The target was an acyl-CoA dehydrogenase C-terminal domain-containing protein from Acidimicrobiales: MTSTAESPAVRAAALFDQLDEIGAAAPPGGSFDAEALRLIADAALDGLVVPTEVGGRDLPLLDVMDVWAELARADGSIGWVAFALDSGLSFFGAYLGDDGAAELFDGGLPRLAGQFAPNGTAVADGDDWIVDGSYQFGSGIELATHAGCGFLAAPPGGGDPAYRFGCLPVGEVHLSGNWDVVGLRATRSVDYRLEQARIPDHRTFDFFAPICHRGSATHRFGVLPLTAVGHAAWALGVTRRVLDELRVAARRVRMGAATSIGDSDHGLITIARLESRYRSCRVWAREACEQAEAECAATGDFLSAATANLVRQASAHANQEAARIAQEAYLLAGTSALRDGPLQRGFRDLHAGAQHFFASNAAGLDWARGLLQED

The starting design was a 70-residue minibinder: SERRESAEDMFDLIVRLLRRFKRYNRNGAGRDTMVYFLASAGISFIERNGADVEEFAERIIDVFRRIFFR

Predicted structure:
């Protein structure tokens, strides 16, 4: 295989040593060096789900999952920011009308960070929204060019209320807080606030009924299922790193011992169980993604509720299992896992990721209700 | 311009959004996901606008209980 014909996943794997070094060097609670994002962009691994019509790559989703997992395997914080910026930007690329999309993408692919949860409220002022809101966990916001924000609005005169996503230059929001956390420490996911921020309507889209102006089947997943694909790929990538580091530790003969962890029946069966659980999660997440792509392609429309819930649940399951796998890998590795290093970092990152809404039981409740109605 | 009036406006908005959510759902959210998002919006509103936090929280709980536990 020549370097000039390398697949996206091979190009991502080639960045491993550089991204691992950048991630390991990040100050606790600070952002990783922006060089990581430049390396990703130079390798043509940014904008993986952004529509081609606005300069994105819009790769097949299984290839996207492989890239996002490879980036996360190198470092959990870098991989987290990479998929979050990519997926967040993709919704604006697909769902903004022509004027808004042309404006936002005029200079290439911006870096758009922020929260889509509707923690803002807005009033209309002509063709603009005047937004006030307080948002938490702005992963990568200090590395971004734009901030995204979800907000609720009631139009004057009793028209239908809106839940909209909008974006604005990051210099127009107010950052605050610290990032003293157990994992994802280099995402520096600080809070941000909008104070009477003016956002033109053409830089917003409707969360309940977006119009897919451009893009592919990927953009008919909807905001939550496509974001869930990113969370699944991230969790699988960090888990792959933890299990790889566990296997290295398991081959080592420890001082004062006649055998390694890998020479014991307990070590062998634990490694087999953890690998089995990882592979089962990966297969299901990929199958769910394939099913969703096929549905969108066949219908030309957004995902059915059943398929959206399936994708979200496969992702939540992968994230919940990833944290459990990491705990068992940490315990099997013994006191060496207390040391700073990639196993400990992956363990901490997966436990931070497991606190996210997309790893919660919300998906399982939605999915289970649907399953009971099928019969 | 009372805090109670602002809290009633937020409740009206949430109820109307739930009606709209039933008509349009292209975001991939289910019922429990929308409860999470709307609860977060309600709490954020209270924190920003200084309305009676205890009364608003009780009203949010009552609205969500009626919508989702009937």
């Amino acid at each position: 295989m020549t370097s000039t014909a390398e697949s996206p996943a091979v190009r991502a794997a080639a960045l491993f040593d550089q991204l691992d070094e950048i991630g390991a060097a990040a100050p606790p609670g600070g952002s990783f060096d922006a060089e990581a994002l430049r390396l990703i962009a130079d390798a043509a691994l940014d904008g993986l789900v952004v529509p081609t019509e606005v300069g994105g790559r819009d790769l097949p989703l299984l290839d996207v999952m492989d890239v996002w997992a490879e980036l996360a395997r190198a470092d959990g914080s870098i991989g987290w920011v990479a998929f979050a910026l990519d997926s967040g930007l993709s919704f604006f690329g697909a769902y903004l009308g022509d004027d808004g999309a042309a404006e936002l993408f005029d200079g290439g692919l911006p870096r758009l960070a922020g929260q889509f949860a509707p923690n803002g409220t807005a009033v209309a002022d002509g063709d603009d929204w005047i937004v006030d809101g307080s948002y938490q966990f702005g992963s990568g916001i200090e590395l971004a060019t734009h901030a995204g924000c979800g907000f609720l609005a009631a139009p004057p005169g009793g028209g239908d209320p809106a839940y909209r996503f909008g974006c604005l230059p990051v210099g127009e929001v107010h950052l605050s807080g610290n990032w003293d956390v157990v994992g994802l420490r280099a995402t520096r996911s600080v809070d941000y606030r909008l104070e009477q921020a003016r956002i033109p309507d053409h830089r917003t889209f409707d969360f309940f009924a977006p119009i897919c102006h451009r893009g592919s089947a990927t953009h008919r997943f909807g905001v939550l299922p496509l974001t869930a694909v990113g969370h699944a790929a991230w969790a699988l990538g960090v888990t792959r790193r933890v299990l790889d580091e566990l296997r290295v530790a398991a081959r080592r003969v420890r001082m004062g011992a006649a055998t390694s962890i890998g020479d014991s029946d307990h070590g062998l069966i634990t490694i087999a169980r953890l690998e089995s659980r990882y592979r089962s999660c990966r297969v299901w997440a990929r199958e769910a993604c394939e099913q969703a792509e096929a549905e969108c392609a066949a219908t030309g429309d957004f995902l059915s509720a059943a398929t959206a819930n399936l994708v979200r649940q496969a992702s939540a399951h992968a994230n919940q299992e990833a944290a459990r796998i990491a705990q068992e890998a940490y315990l099997l590795a013994g006191t060496s896992a207390l040391r700073d290093g990639p196993l400990q970092r992956g363990f901490r990152d997966l436990h931070a990721g497991a606190q996210h809404f997309f790893a919660s039981n919300a998906a399982g409740l939605d999915w289970a209700r649907g399953l009971l109605q099928e019969d | 311009s009372e805090r109670r009036e602002s809290a009633e406006d937020m409740f009206d908005l949430i109820v109307r959004l739930l009606r709209r959510f039933k008509r349009y759902n292209r975001n991939g959210a289910g019922r429990d996901t929308m409860v999470y998002f709307l609860a977060s919006a309600g709490i954020s509103f209270i924190e920003r606008n200084g309305a009676d936090v205890e009364e608003f929280a009780e009203r949010i709980i009552d609205v969500f209980r009626r919508i989702f536990f009937r």

At the site, binder helix 1 lay against target Leu152, Pro161 and Phe208. The following loop hydrogen-bonded to the backbone of target Phe208 and Leu224, and helix 2 met target Phe357 and the charged trio Arg312, Asp366 and Arg369. All structures were predicted, and each effect reflects a computed score for the interface, not a measurement.

The first variant, Phe45→Val, changed a helix 2 residue that only grazed target Thr121. Predicted binding was essentially unchanged, and the starting design remained the running best. Valine grazed the same threonine, suggesting that the ring had added little.

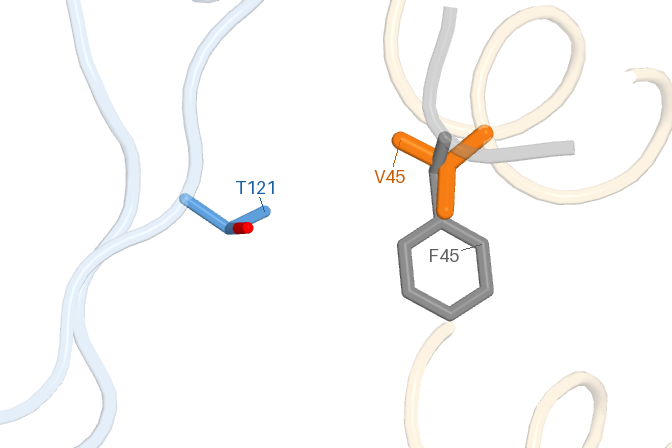
Phe45→Val beside target Thr121, with the old side chain in gray, the new in orange and the target in blue. Each close-up shows one of several predicted models, with close polar atoms joined by dashes; the text counts only contacts that most of the models share.

Asp32→Tyr replaced a helix 2 residue that formed a salt bridge with target Arg369 but sat near the like charge of target Asp366, to which its backbone was hydrogen-bonded. The modelled interaction got stronger, and this became the running best. Tyrosine kept the backbone bond, hydrogen-bonded to Arg369 and packed against target Leu365, Asp366 and Arg369. Relief of repulsion and added packing probably outweighed the lost salt bridge.

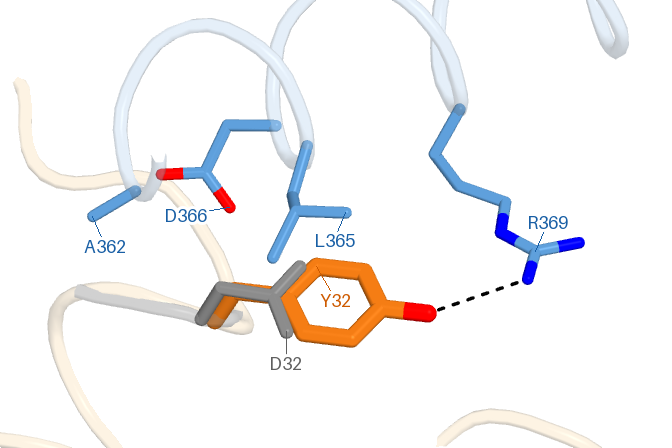
Asp32→Tyr with target Ala362, Leu365, Asp366 and Arg369.

Gly28→Tyr/Phe37→Tyr altered a loop glycine lying close to target Leu224, Asn309 and Arg312, and a helix 2 ring resting on target Phe116, Pro118, Leu224 and Phe357. The calculation disfavored the pair. Tyr28 found no stable partner, Tyr37 lost Phe116 and Leu224, and binder Arg26 lost its backbone bond to target Phe208. Either bulk in the loop or a hydroxyl in a nonpolar patch could have been responsible.

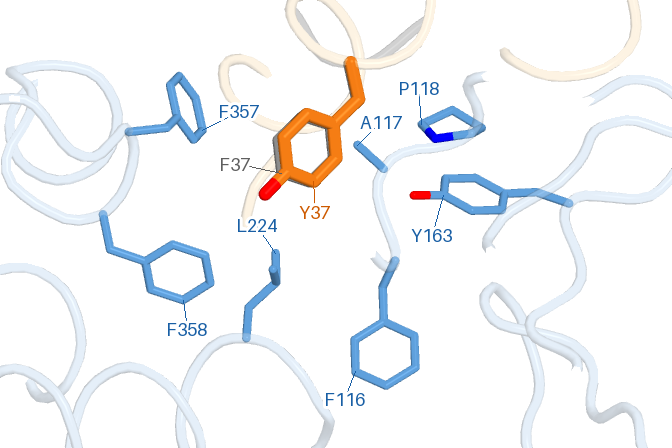
Phe37→Tyr among target residues including Phe116, Pro118, Leu224 and Phe357.

Arg31→Pro fell at the start of helix 2, where the arginine's backbone hydrogen-bonded to target Asp366. Predicted affinity rose sharply, and the substitution was carried forward. Proline itself only brushed target Asp366 and Arg369, but binder Arg20 and Asn27 gained hydrogen bonds to the backbone of target Pro161 and Phe207, respectively, while binder Tyr32 lost its bond to Arg369. Proline suits the first turn of a helix and may have steadied the adjoining loop.

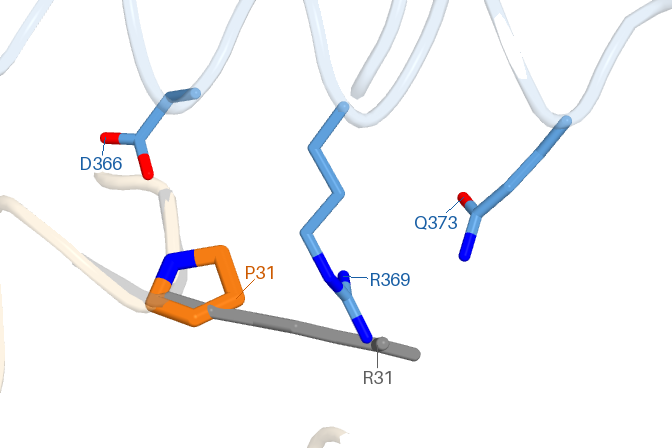
Arg31→Pro with target Asp366, Arg369 and Gln373.

In Thr33→Met/Phe37→Leu, both on helix 2, the threonine had hydrogen-bonded to target Arg312 and Asp366, and the phenylalanine had touched target Phe116, Leu224 and Phe357. This variant was superior by the score and became the running best. Met33 retained a backbone bond to Asp366 and lay against target Arg312, Phe357, Phe358, Ala362 and Ala363, while Leu37 exchanged Leu224 for target Ala117. Methionine's broader nonpolar contact was a plausible cause, although neither substitution was tested alone.

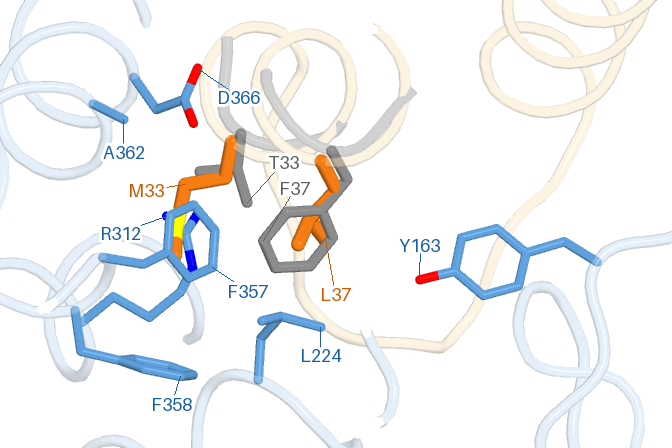
Thr33→Met/Phe37→Leu among target residues including Arg312, Phe357, Phe358 and Ala362.

Phe21→Asn exchanged a helix 1 ring that leaned on target Phe208. Predicted binding was reduced, so phenylalanine stayed. Asparagine still reached Phe208, but a small polar amide was presumably a poorer partner for an aromatic surface.

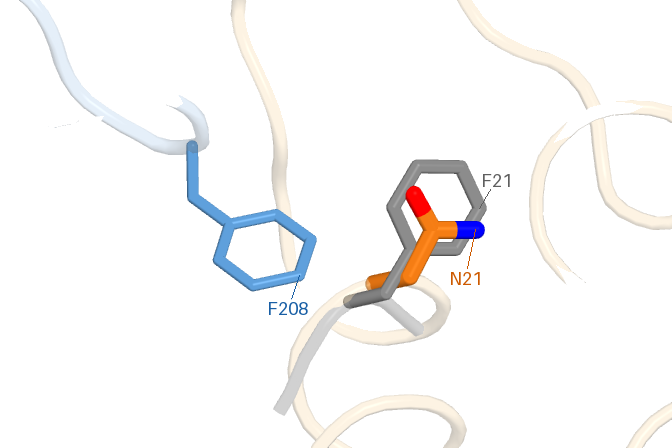
Phe21→Asn beside target Phe208.

Ile60→Val shortened a helix 3 side chain with no lasting target contact. The calculation was indifferent, and the running best stood. Valine likewise stayed clear of the target, and the fold apparently tolerated the smaller residue.

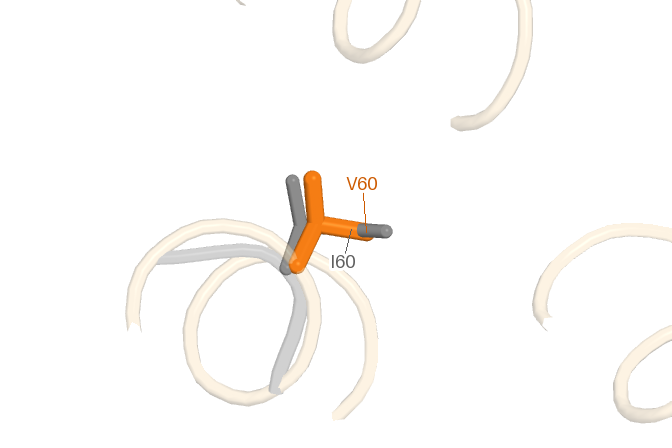
Ile60→Val, with no target residue near enough to draw.

Met34→Ile placed a branched residue where helix 2 touched target Phe208. Predicted affinity hardly moved, and methionine was retained. Isoleucine preserved that contact, so either hydrophobic shape seemed adequate, even though binder Leu38 parted from target Leu152.

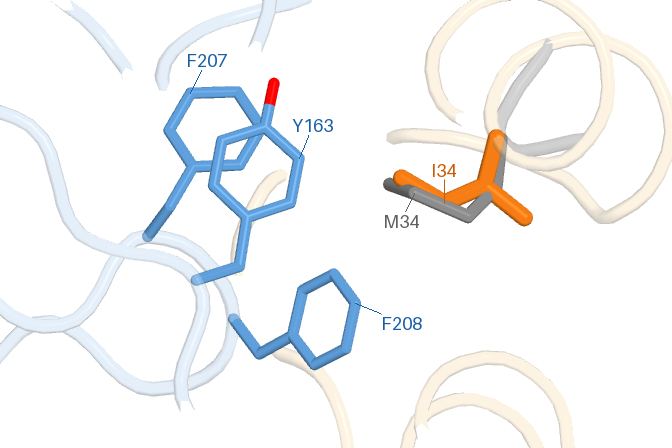
Met34→Ile with target Tyr163, Phe207 and Phe208.

Leu17→Glu/Arg26→Lys changed a helix 1 leucine nestled among target Leu152, Pro161 and Phe208, and a loop arginine salt-bridged to target Asp301. The modelled interaction got much weaker. Glu17 hydrogen-bonded to the backbone of target Ala162 and Tyr163 but left Leu152, and Lys26 lost the salt bridge despite its charge. Binder Arg16 and Arg20 also lost hydrogen bonds to the target backbone. A carboxylate in nonpolar surroundings was probably costly, though its share could not be separated from the lysine's.

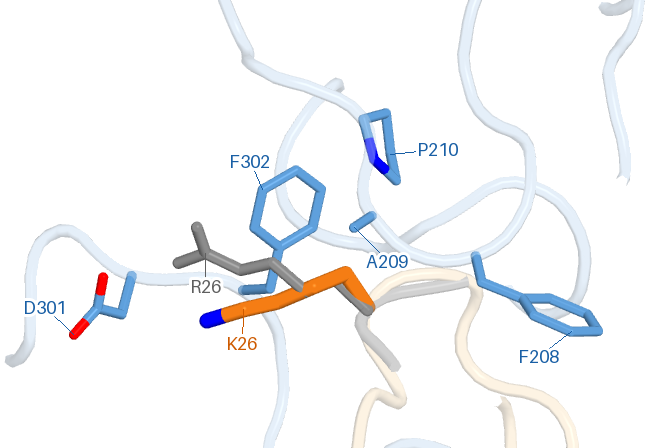
Arg26→Lys with target Phe208, Ala209, Pro210, Asp301 and Phe302.

Gly30→Val added a side chain just before helix 2, where glycine skimmed target Asn309, Arg312 and Asp366. Predicted affinity fell steeply. Valine kept only a faint contact with Asp366, and the backbone bond between binder Arg26 and target Phe208 disappeared. The loop probably needed glycine's small size or its unusual backbone angles.

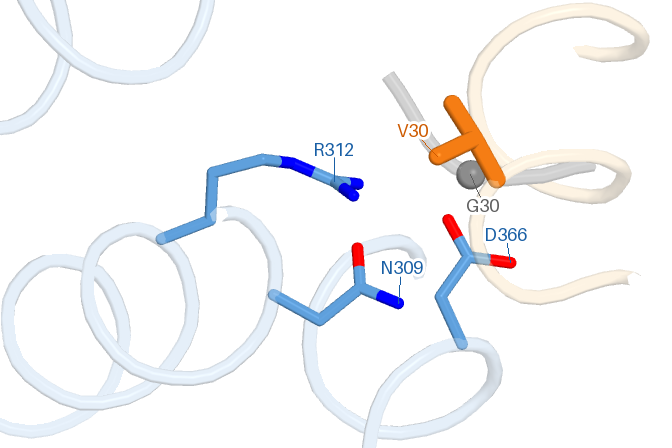
Gly30→Val with target Asn309, Arg312 and Asp366.

Arg26→Gly/Phe69→Leu removed the side chain that paired with target Asp301 and lay on target Ala209 and Phe302, and altered a tail residue touching target Arg369. The variant was inferior by the score. Gly26 held only the backbone bond to target Phe208, whereas Leu69 still met Arg369. That pattern pointed to the missing arginine, without isolating it.

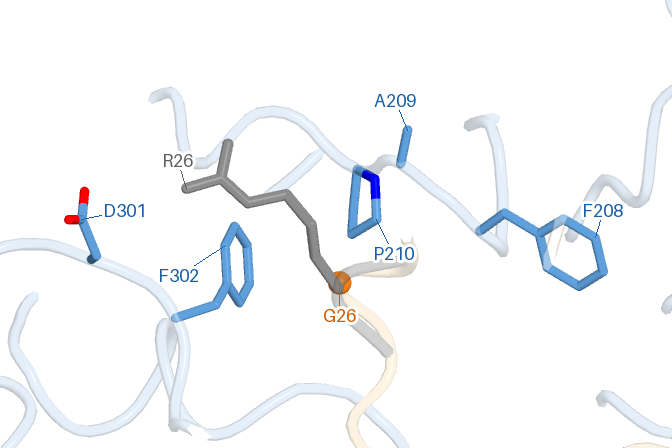
Arg26→Gly with target Phe208, Ala209, Pro210, Asp301 and Phe302.

Arg20→Tyr/Ala29→Pro involved a helix 1 arginine that engaged target Asp206, Phe208 and the backbone of Pro161, and a loop alanine resting on target Leu224. The calculation strongly disfavored it. Tyr20 packed against target Asp160, Pro161 and Phe208 but supplied neither salt bridge nor hydrogen bond. Pro29 kept Leu224, while binder Arg26 lost its backbone bond to Phe208. Lost polar pairing, a distorted loop or both may have contributed.

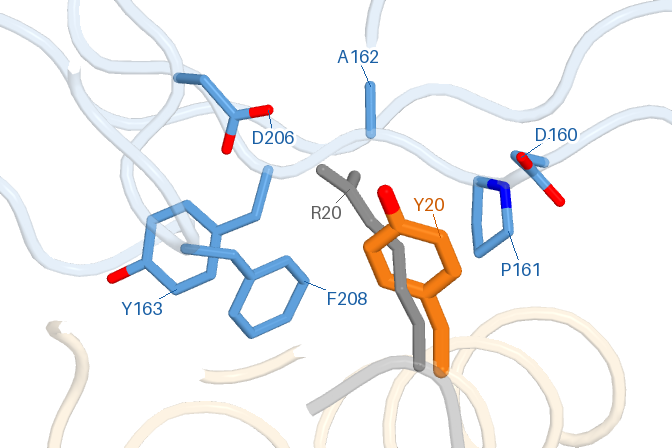
Arg20→Tyr among target residues including Asp160, Pro161, Asp206 and Phe208.

Asn27→Pro replaced a loop residue hydrogen-bonded to the backbone of target Phe207, Val223 and Leu224. Predicted binding was reduced. Proline touched target Phe207 and Phe208 but kept only the bond to Leu224. It has neither a side-chain amide nor a backbone NH, which likely explained the loss.

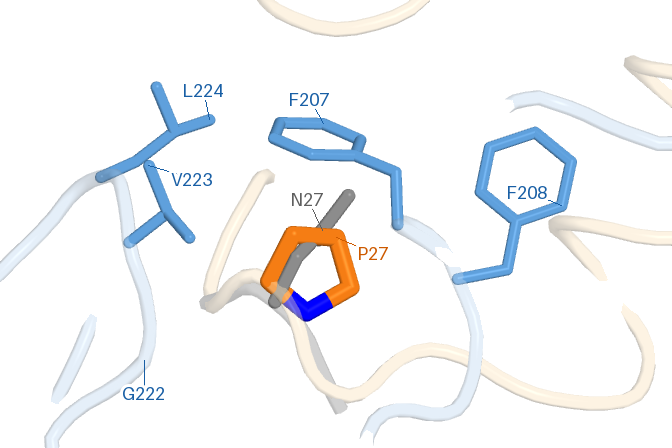
Asn27→Pro with target Phe207, Phe208, Gly222, Val223 and Leu224.

Tyr24→Val/Phe68→Asn changed a loop ring lying on target Ala209 and a helix 3 ring without a consistent target partner. The modelled interaction got weaker. Val24 scarcely reached target Phe208 and Ala209, Asn68 merely brushed target Arg369, and binder Leu37 and Phe69 lost their packing with target Phe116 and Arg369, respectively. Thinner loop contact or a disturbed binder fold might have accounted for this.

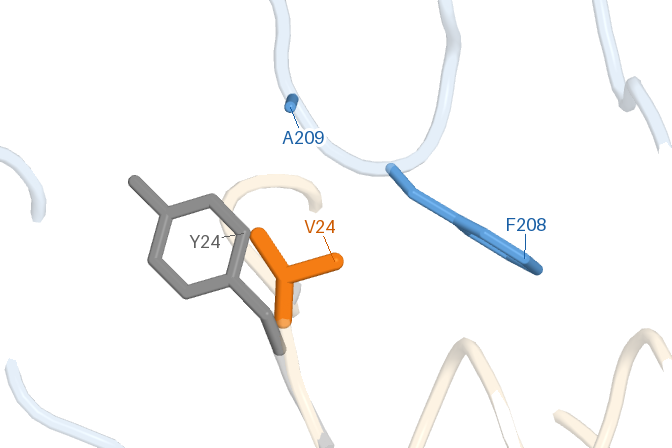
Tyr24→Val beside target Phe208 and Ala209.

Arg4→Ala trimmed a residue early in helix 1 that had no persistent contact with the target. Predicted binding was about the same, and the substitution was not kept. Alanine made no steady contact either, as expected outside the interface.

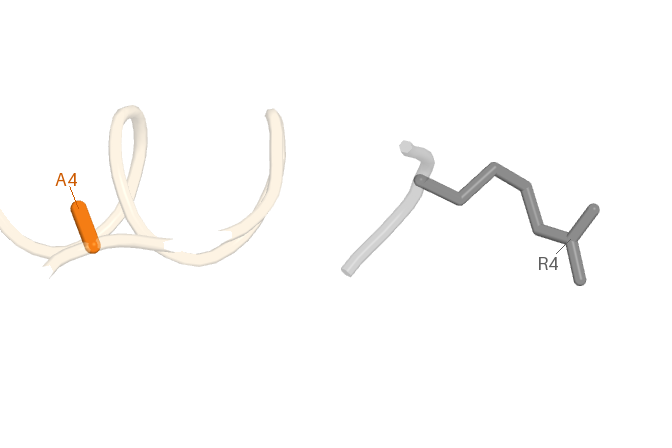
Arg4→Ala, with the old binder overlaid on the new pose and no target residue close enough to draw.

The best design overall carried Arg31→Pro/Asp32→Tyr/Thr33→Met/Phe37→Leu and was far superior to the start by the score, with a confidently predicted interface: SERRESAEDMFDLIVRLLRRFKRYNRNGAGPYMMVYLLASAGISFIERNGADVEEFAERIIDVFRRIFFR

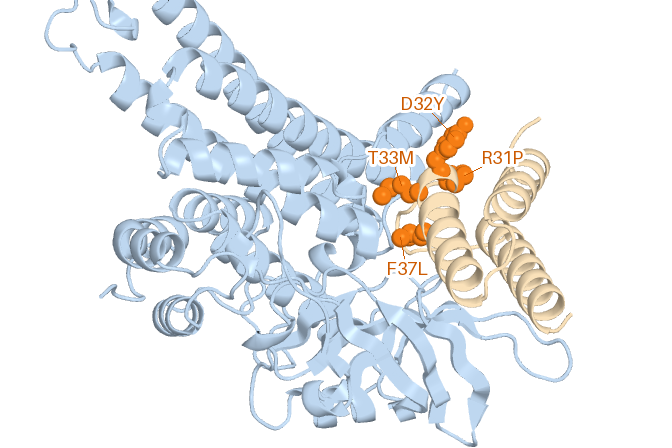
The final complex, with the target in pale blue, the binder in pale orange and the substituted side chains as orange spheres.

For this target, the predictions favored a binder whose helix 2 began with Pro31, followed by Tyr32 instead of an acid beside target Asp366 and Arg369. They also favored the nonpolar pair Met33 and Leu37 around target Phe357, and accepted either methionine or isoleucine at position 34. On helix 1, they favored hydrophobic Leu17 and Phe21 against target Phe208, with Arg20 paired to target Asp206. The preferred binder loop had Tyr24 on target Ala209, Arg26 reaching target Asp301, Asn27 bonding to the target backbone, and small residues at positions 28 to 30. Support for positions 17, 20, 24, 26, 28, 29, 33 and 37 came only from paired substitutions, while the changes tried at 4, 45 and 60 mattered little. The calculation argued against polar groups at the hydrophobic contacts, against giving up the arginine salt bridges, and against bulk at the loop glycines or proline within the loop.